# Substitutions in a minibinder against a Rhodospirillaceae 4,5-dioxygenase

The starting design was an 86-residue helical minibinder directed at a 4,5-dioxygenase from a Rhodospirillaceae bacterium. Its third helix lay across a histidine-rich site, while all three helices met the target's C-terminal loop. Structures and outcomes alike were computed, with no laboratory measurement behind them.

Target: MESIEKIKGWHAHVYFDEGECETREKAKALMVLAEDNLANAEVGDWRDSGSGPHPGPNFLVEFHWDAYSEIVPWLSLNRDGLSVLVHPMTGDAPSDHSTYAMWMGDKLDVHLDRFSGRHDKKFGL

Starting design: SFAEMVSKETREKAKKVVLEVDELAKKKGLSEEEELKILLERTSKVFEEAGVKLPRSMRPNEDVDQEQLSTFEDDLKEVLHYEENQ

Here is the predicted structure of the unmutated complex.
């Protein structure tokens, strides 16, 4: 039996709480620090609320598999108590966000049903 | 926000695209994923032609994934229902 040898890309989502709060300020500081120190990541996509499968505000750190050993340990050390979801990009988004996912800090309830189909085909029109 | 940057005229064009793609999907028997990818491509073109900077969720690319599509759904719904004078 052979293992899956290679995952091309990875996402890390850094979560914080809604509104003006301490965790939001920590997330802002962490995003700046990541932008300054993680040359091999794309950092951004700041969201002030949950969107897609994500249950709350977050920002994204996107990186190639060959940057994994730089970025993941760095996030572990610098996250300042914020919850972080680290997941591969395998093409199976439900599994990527559940079975294959790794969490730093408190595990949040990812809305996996957002991958199984649209809830409103006409967008309320 | 992105919704704030979109004019009423552009919003109406995007609404028309949503309805057109819904009809296309029914006629062709498209899967939900196929329909969403077409919708993303066509609505992003409407917004780009209006000179509005696209959020990451609406960037057309060959490898649009389920996470991007789910975020796109949320972002599109928000812009379609945005009140112009807020």
């Amino acid at each position: 039996m052979e293992s899956i040898e290679k995952i091309k890309g990875w996402h890390a989502h850094v979560y914080f709480d809604e509104g003006e709060c301490e965790t939001r300020e920590k997330a802002k500081a962490l995003m700046v620090l990541a932008e300054d120190n993680l040359a091999n990541a794309e950092v951004g996509d700041w969201r002030d609320s949950g969107s897609g499968p994500h249950p709350g505000p977050n920002f994204l750190v996107e990186f190639h598999w060959d940057a994994y050993s730089e970025i993941v340990p760095w996030l572990s050390l610098n996250r300042d108590g914020l919850s972080v979801l680290v997941h591969p990009m395998t093409g199976d988004a439900p599994s990527d966000h559940s079975t294959y996912a790794m969490w730093m800090g408190d595990k949040l309830d990812v809305h996996l049903d957002r991958f199984s189909g649209r809830h409103d085909k006409k967008f309320g029109l | 926000s992105f919704a704030e940057m979109v004019s009423k005229e552009t919003r109406e064009k995007a609404k028309k695209v949503v309805l057109e793609v819904d009809e296309l999907a029914k006629k062709k028997g498209l899967s939900e994923e196929e329909e969403l990818k077409i919708l993303l491509e066509r609505t992003s073109k409407v917004f780009e032609e209006a000179g509005v900077k696209l959020p990451r969720s609406m960037r057309p690319n060959e490898d649009v994934d389920q996470e991007q599509l789910s975020t796109f759904e949320d972002d599109l719904k928000e812009v379609l229902h945005y009140e112009e004078n807020q």

Each trial was compared with the best design so far, called the reference. Substituted residues always belong to the binder.

## Trial 1: D74E

Asp74, in helix 3, hydrogen-bonded to the target's Gly52 backbone and formed a salt bridge with its Arg114. Glutamate gave a predicted loss. The variant could not be placed reliably, and since charge was conserved, side-chain length probably mattered.

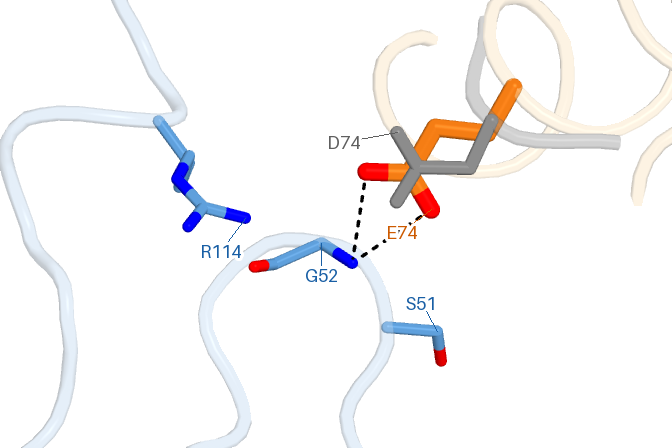
D74E beside Ser51, Gly52 and Arg114, with the old side chain gray, the new one orange and target residues blue. In every panel, a dashed line is a polar contact in that particular model; the text follows the consensus of the predictions, so the two can differ.

## Trial 2: T71I

Thr71, in helix 3, only grazed target Arg47, Ser51 and Gly52. Isoleucine was predicted to improve binding and entered the reference. It packed against Ser51, suggesting that a larger nonpolar group filled underused space.

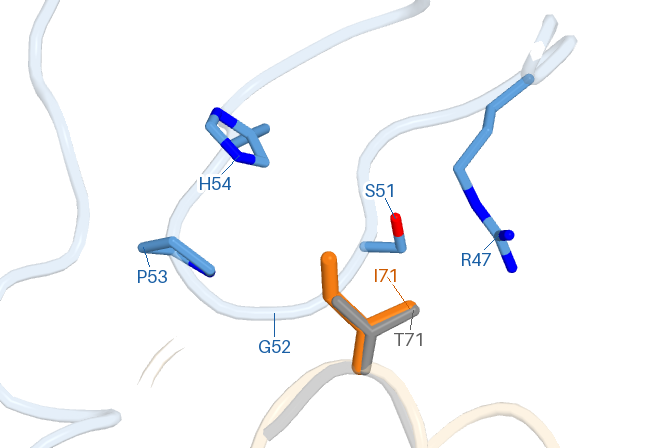
T71I with target Arg47, Ser51 and Gly52.

## Trial 3: R56N and Q66V

Loop residue Arg56 rested on target Asp45 and Leu60 and paired with target Glu62. Gln66, in helix 3, touched target Ala93 and Phe115, hydrogen-bonding to the latter's backbone. Together the substitutions were predicted to destabilize the complex. Asn56 reached only Asp45, and Val66 only packed on Phe115, so either shortening could have been responsible.

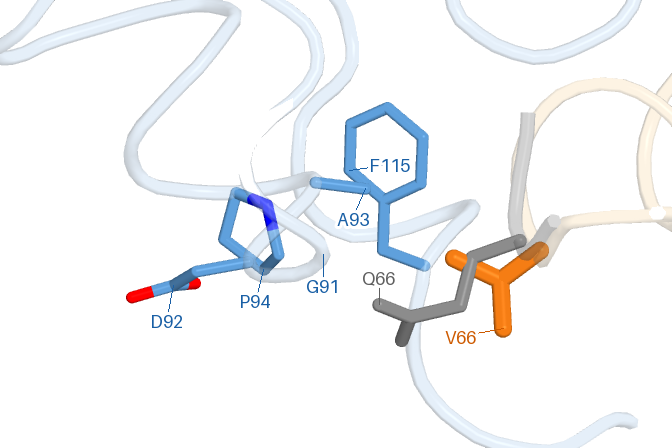
Q66V with target Ala93, Pro94 and Phe115.

## Trial 4: R56F

Arg56, the partner of target Glu62, was replaced alone. The result was a predicted loss. Phenylalanine packed on target His11, Asp45 and Leu60, and binder Arg59 took over the salt bridge, but this apparently did not make up for the arginine.

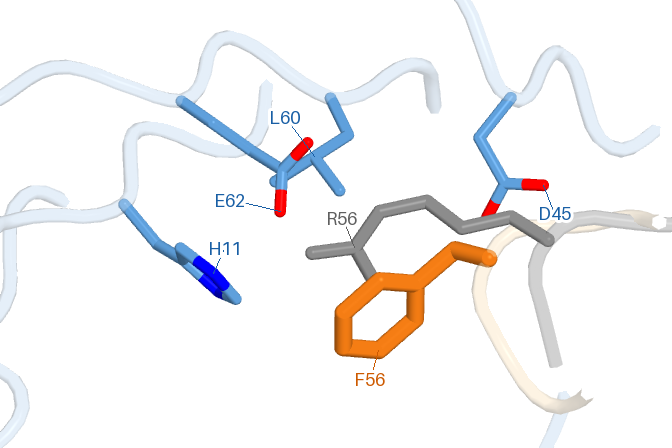
R56F with target His11, Asp45, Leu60 and Glu62.

## Trial 5: I71Y and D74Y

Ile71 lay against target Ser51, and Asp74 linked target Gly52 and Arg114. Two tyrosines were predicted to impair binding severely. No dependable pose emerged; crowding and the removed charge were both plausible causes.

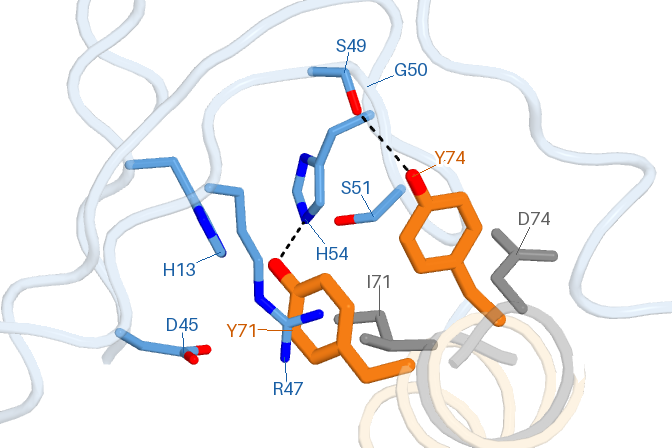
I71Y and D74Y with target Arg47, Ser51 and His54.

## Trial 6: L80K

Leu80, in helix 3, packed on target Phe123. Lysine was predicted to destabilize the complex. It hydrogen-bonded to the Phe123 backbone instead, and helix 1 lost contacts with the same loop, suggesting that nonpolar cover was worth more here.

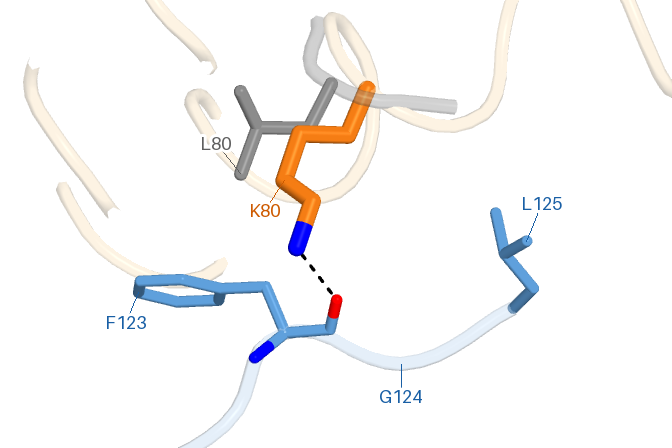
L80K with target Phe123, Gly124 and Leu125.

## Trial 7: R56P, D65T and E67Q

Arg56 paired with target Glu62, and loop residue Asp65 brushed target Met89. Glu67, in helix 3, hydrogen-bonded to target His11, His13, His54 and His97. A large predicted loss followed. With no reliable pose, the cause remained open, although two well-connected charges had been removed at once.

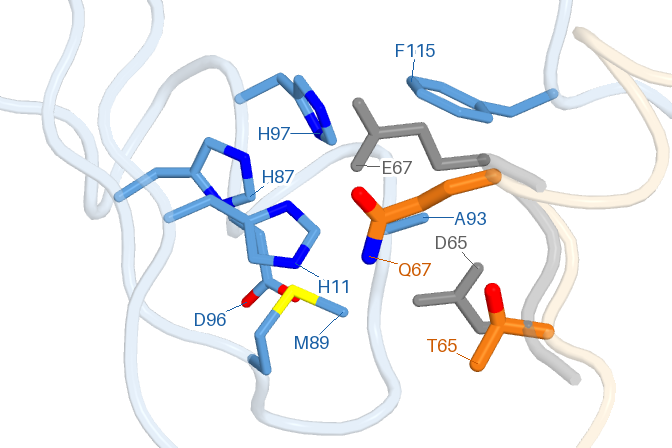
E67Q and D65T with target His11, Met89 and His97.

## Trial 8: E67Y

Glu67, which also packed on target Pro53 and His97, was exchanged alone. Tyrosine was predicted to impair binding. It added packing on target His54 and Phe115 but hydrogen-bonded only to His54. A compact carboxylate, with two accepting oxygens, probably suited the clustered histidines better.

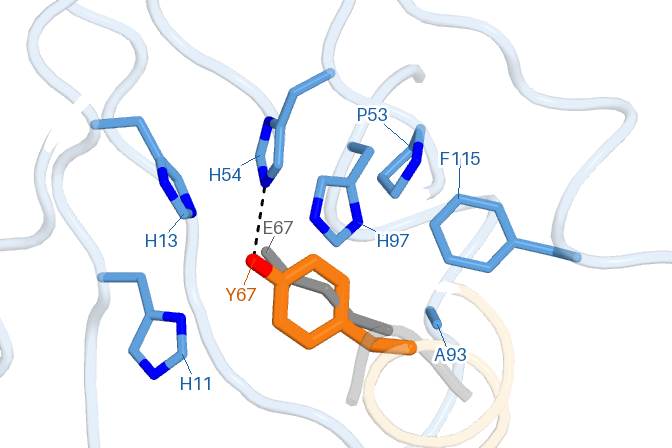
E67Y with target His11, His13, His54, His97 and Phe115.

## Trial 9: E35Q and D75L

Glu35, in helix 2, and Asp75, in helix 3, formed salt bridges with target Arg118 and Arg47, respectively. Neutralizing both was predicted to destabilize the complex markedly. Gln35 packed on target Lys121 and Leu75 on Arg47, which seemed a poor exchange for charge pairing on this basic surface.

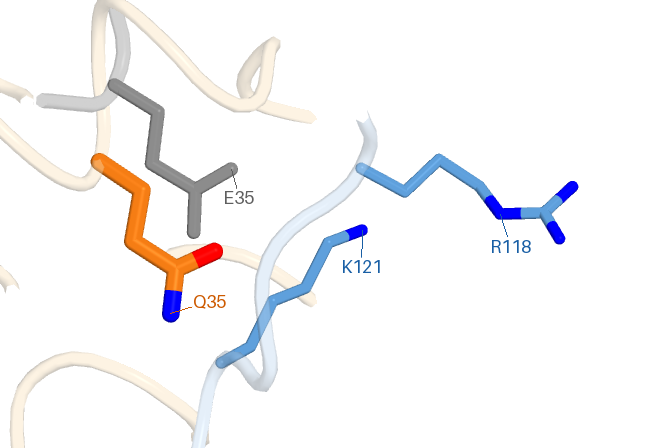
E35Q with target Arg118 and Lys121.

## Trial 10: L36F, R59I and L76S

Leu36 (helix 2) packed on target Arg118, Arg59 (loop) skimmed target Glu42, and Leu76 (helix 3) packed on target Phe123. The predicted loss was large. No trustworthy pose was obtained, leaving weaker cover of Phe123 as only one possible explanation.

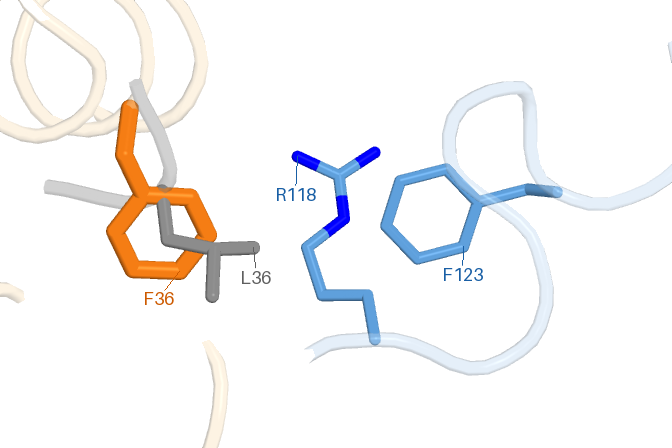
L36F laid onto the earlier design's pose, with target Arg118 and Phe123.

## Trial 11: D22E, E67Y and D75Y

Asp22, in helix 1, touched target Lys122, while Glu67 engaged the target's histidines and Asp75 its Arg47. This combination was predicted to impair binding. Glu22 only brushed target Phe123, Tyr75 traded its salt bridge for packing and a hydrogen bond to the target's Trp46 backbone, and Tyr67 again kept just one histidine hydrogen bond. E67Y alone could have accounted for the loss.

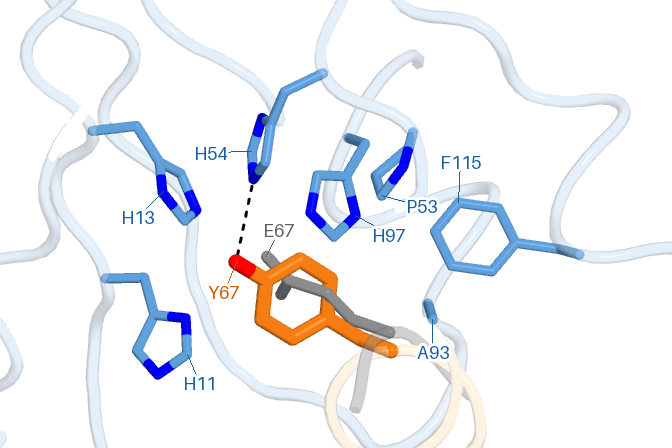
E67Y with target His11, His13, Pro53, His54 and His97.

## Trial 12: K26Q, S70G and H81N

Lys26, in helix 1, sat near the like-charged target Lys122. In helix 3, Ser70 contacted target Arg114, and His81 target Phe123 and Gly124. The set produced a large predicted loss. Gln26 made no lasting contact, Gly70 and Asn81 kept their hydrogen bonds but lost packing, and helix 1 shed several contacts. Glycine may also have loosened helix 3.

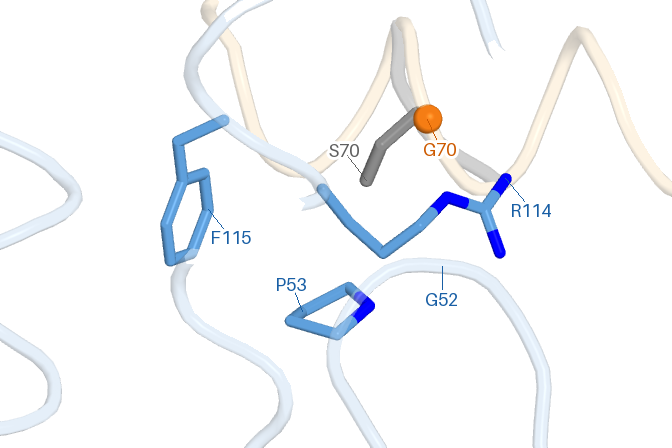
S70G with target Gly52, Pro53 and Arg114.

## Trial 13: R56I

Arg56 spanned target Asp45, Leu60 and Glu62 in the reference. Isoleucine was predicted to impair binding strongly. It touched only Asp45, consistent with a need for both reach and positive charge.

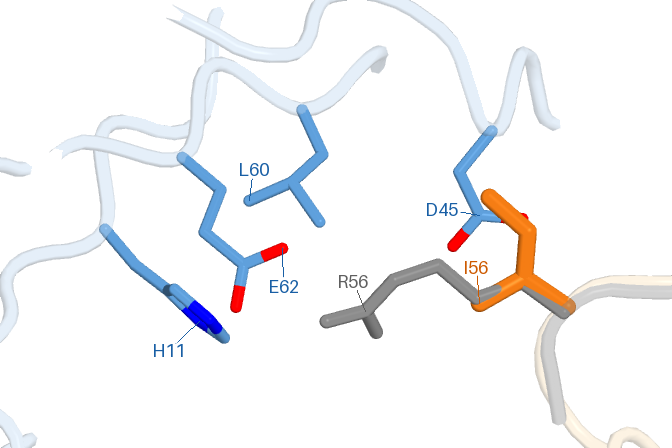
R56I with target Asp45, Leu60 and Glu62.

## Trial 14: S70V and E73Y

Ser70 packed on target Arg114 and hydrogen-bonded to it through the backbone. Glu73, also in helix 3, paired with target Arg114 and Arg118 and touched Phe123. The pair was predicted to stabilize the complex and was carried forward. Val70 packed on target Gly52, while Tyr73 lay against target His119, Asp120 and Phe123 and hydrogen-bonded to the Asp120 backbone. Binder Glu32 also engaged His119. A closer fit to this loop apparently outweighed the lost salt bridges, though neither substitution was tested alone.

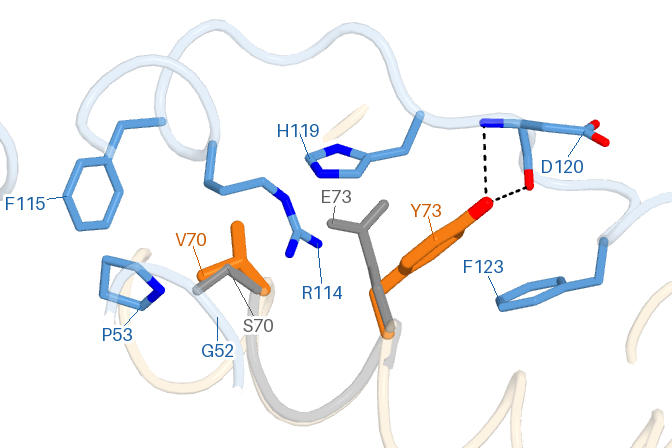
E73Y and S70V with target Gly52, His119, Asp120 and Phe123.

## Trial 15: E62K, L76M and E78Q

The binder's Glu62 (loop) and Glu78 (helix 3) had no persistent target contacts, whereas Leu76 packed on target Phe123. These substitutions brought a predicted gain and joined the reference. Met76 still met Phe123, the other two remained uninvolved, and binder Leu36 gained contact with target Lys121. Such small changes did not clearly explain the result.

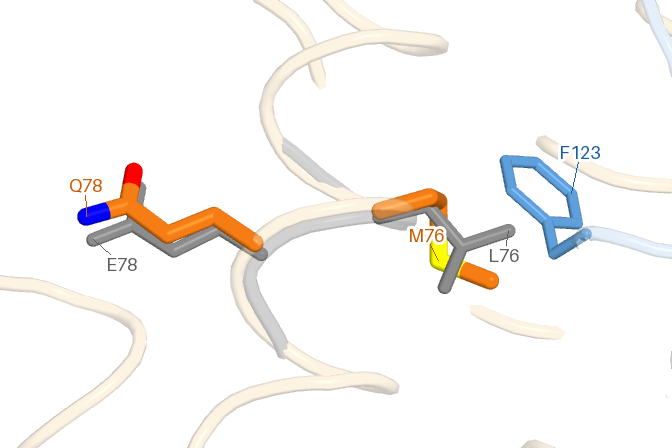
L76M and E78Q with target Phe123.

## Trial 16: D22E, E32D and Y73D

Asp22 touched target Lys122; Glu32, in helix 2, bound target His119 and Lys121; and Tyr73 lay along the same loop. The variant was predicted to destabilize the complex greatly. Its placement was uncertain, but shortening two residues that held the loop was a plausible cause.

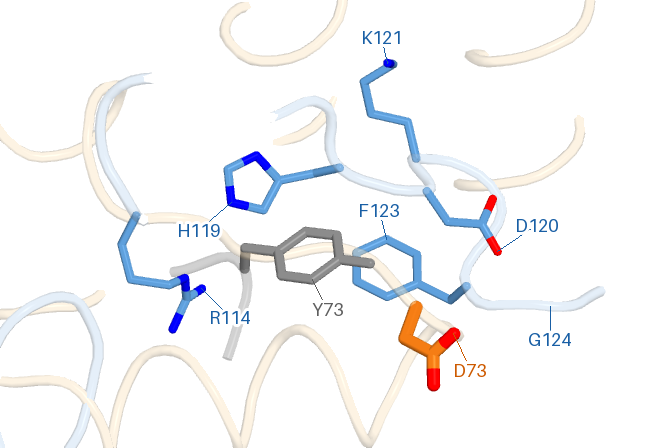
Y73D laid onto the earlier design's pose, with target His119, Asp120 and Phe123.

## Trial 17: E35D, Q66Y and V70S

Glu35 packed on target Lys121, Gln66 on target Ala93 and Phe115, and Val70 on target Gly52. Replacing all three caused a large predicted loss. Asp35 kept its contact, Tyr66 retained only packing on Phe115, and Ser70 exchanged Gly52 for a backbone hydrogen bond to target Arg114. The changes at 66 and 70 were likely contributors but could not be separated.

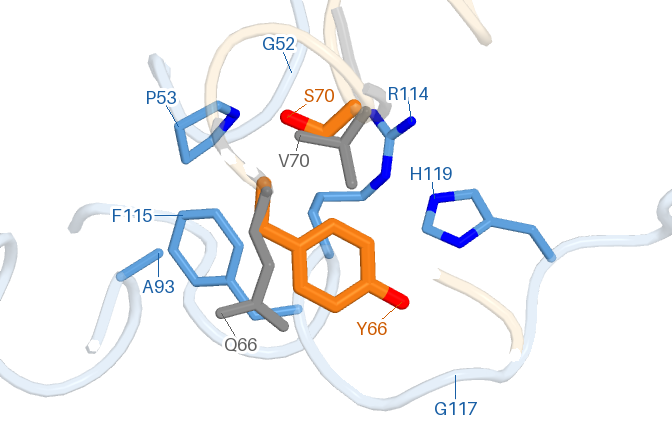
Q66Y and V70S with target Gly52, Ala93, Arg114 and Phe115.

## The final design and the target's preferences

The best design, from trial 15, carried E62K, S70V, T71I, E73Y, L76M and E78Q. It was predicted to bind far better than the starting design, with a confidently modelled interface.

Final design: SFAEMVSKETREKAKKVVLEVDELAKKKGLSEEEELKILLERTSKVFEEAGVKLPRSMRPNKDVDQEQLVIFYDDMKQVLHYEENQ

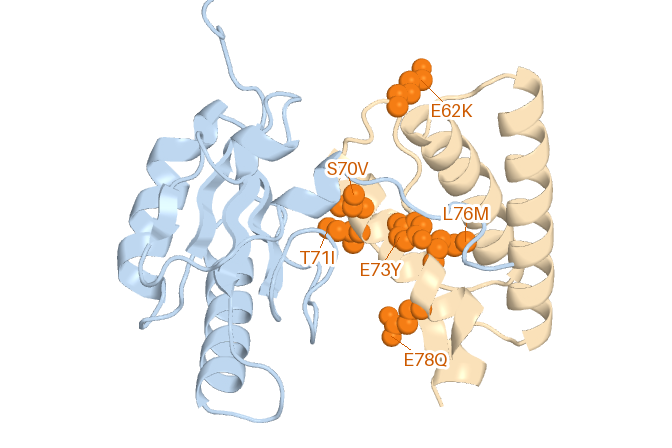
The final complex, with the target pale blue, the binder pale orange and side chains differing from the start as orange spheres.

Single substitutions gave the clearest guidance. The predictions favored glutamate at binder position 67 for the target's histidines, arginine at 56 for its Asp45 and Glu62, and the short aspartate at 74 between its Gly52 and Arg114. They also favored nonpolar side chains at 71 and 80, against target Ser51 and Phe123.

Combined substitutions suggested, less firmly, Val70 with Tyr73, a hydrophobic residue at 76, and retention of binder Glu32, Gln66 and Asp75. The predictions argued against lengthening Asp74, placing a charge at 80, or trading the charges at 56 and 67 for bulk. Added packing was favored mainly where contact had been slight or along the target's C-terminal loop.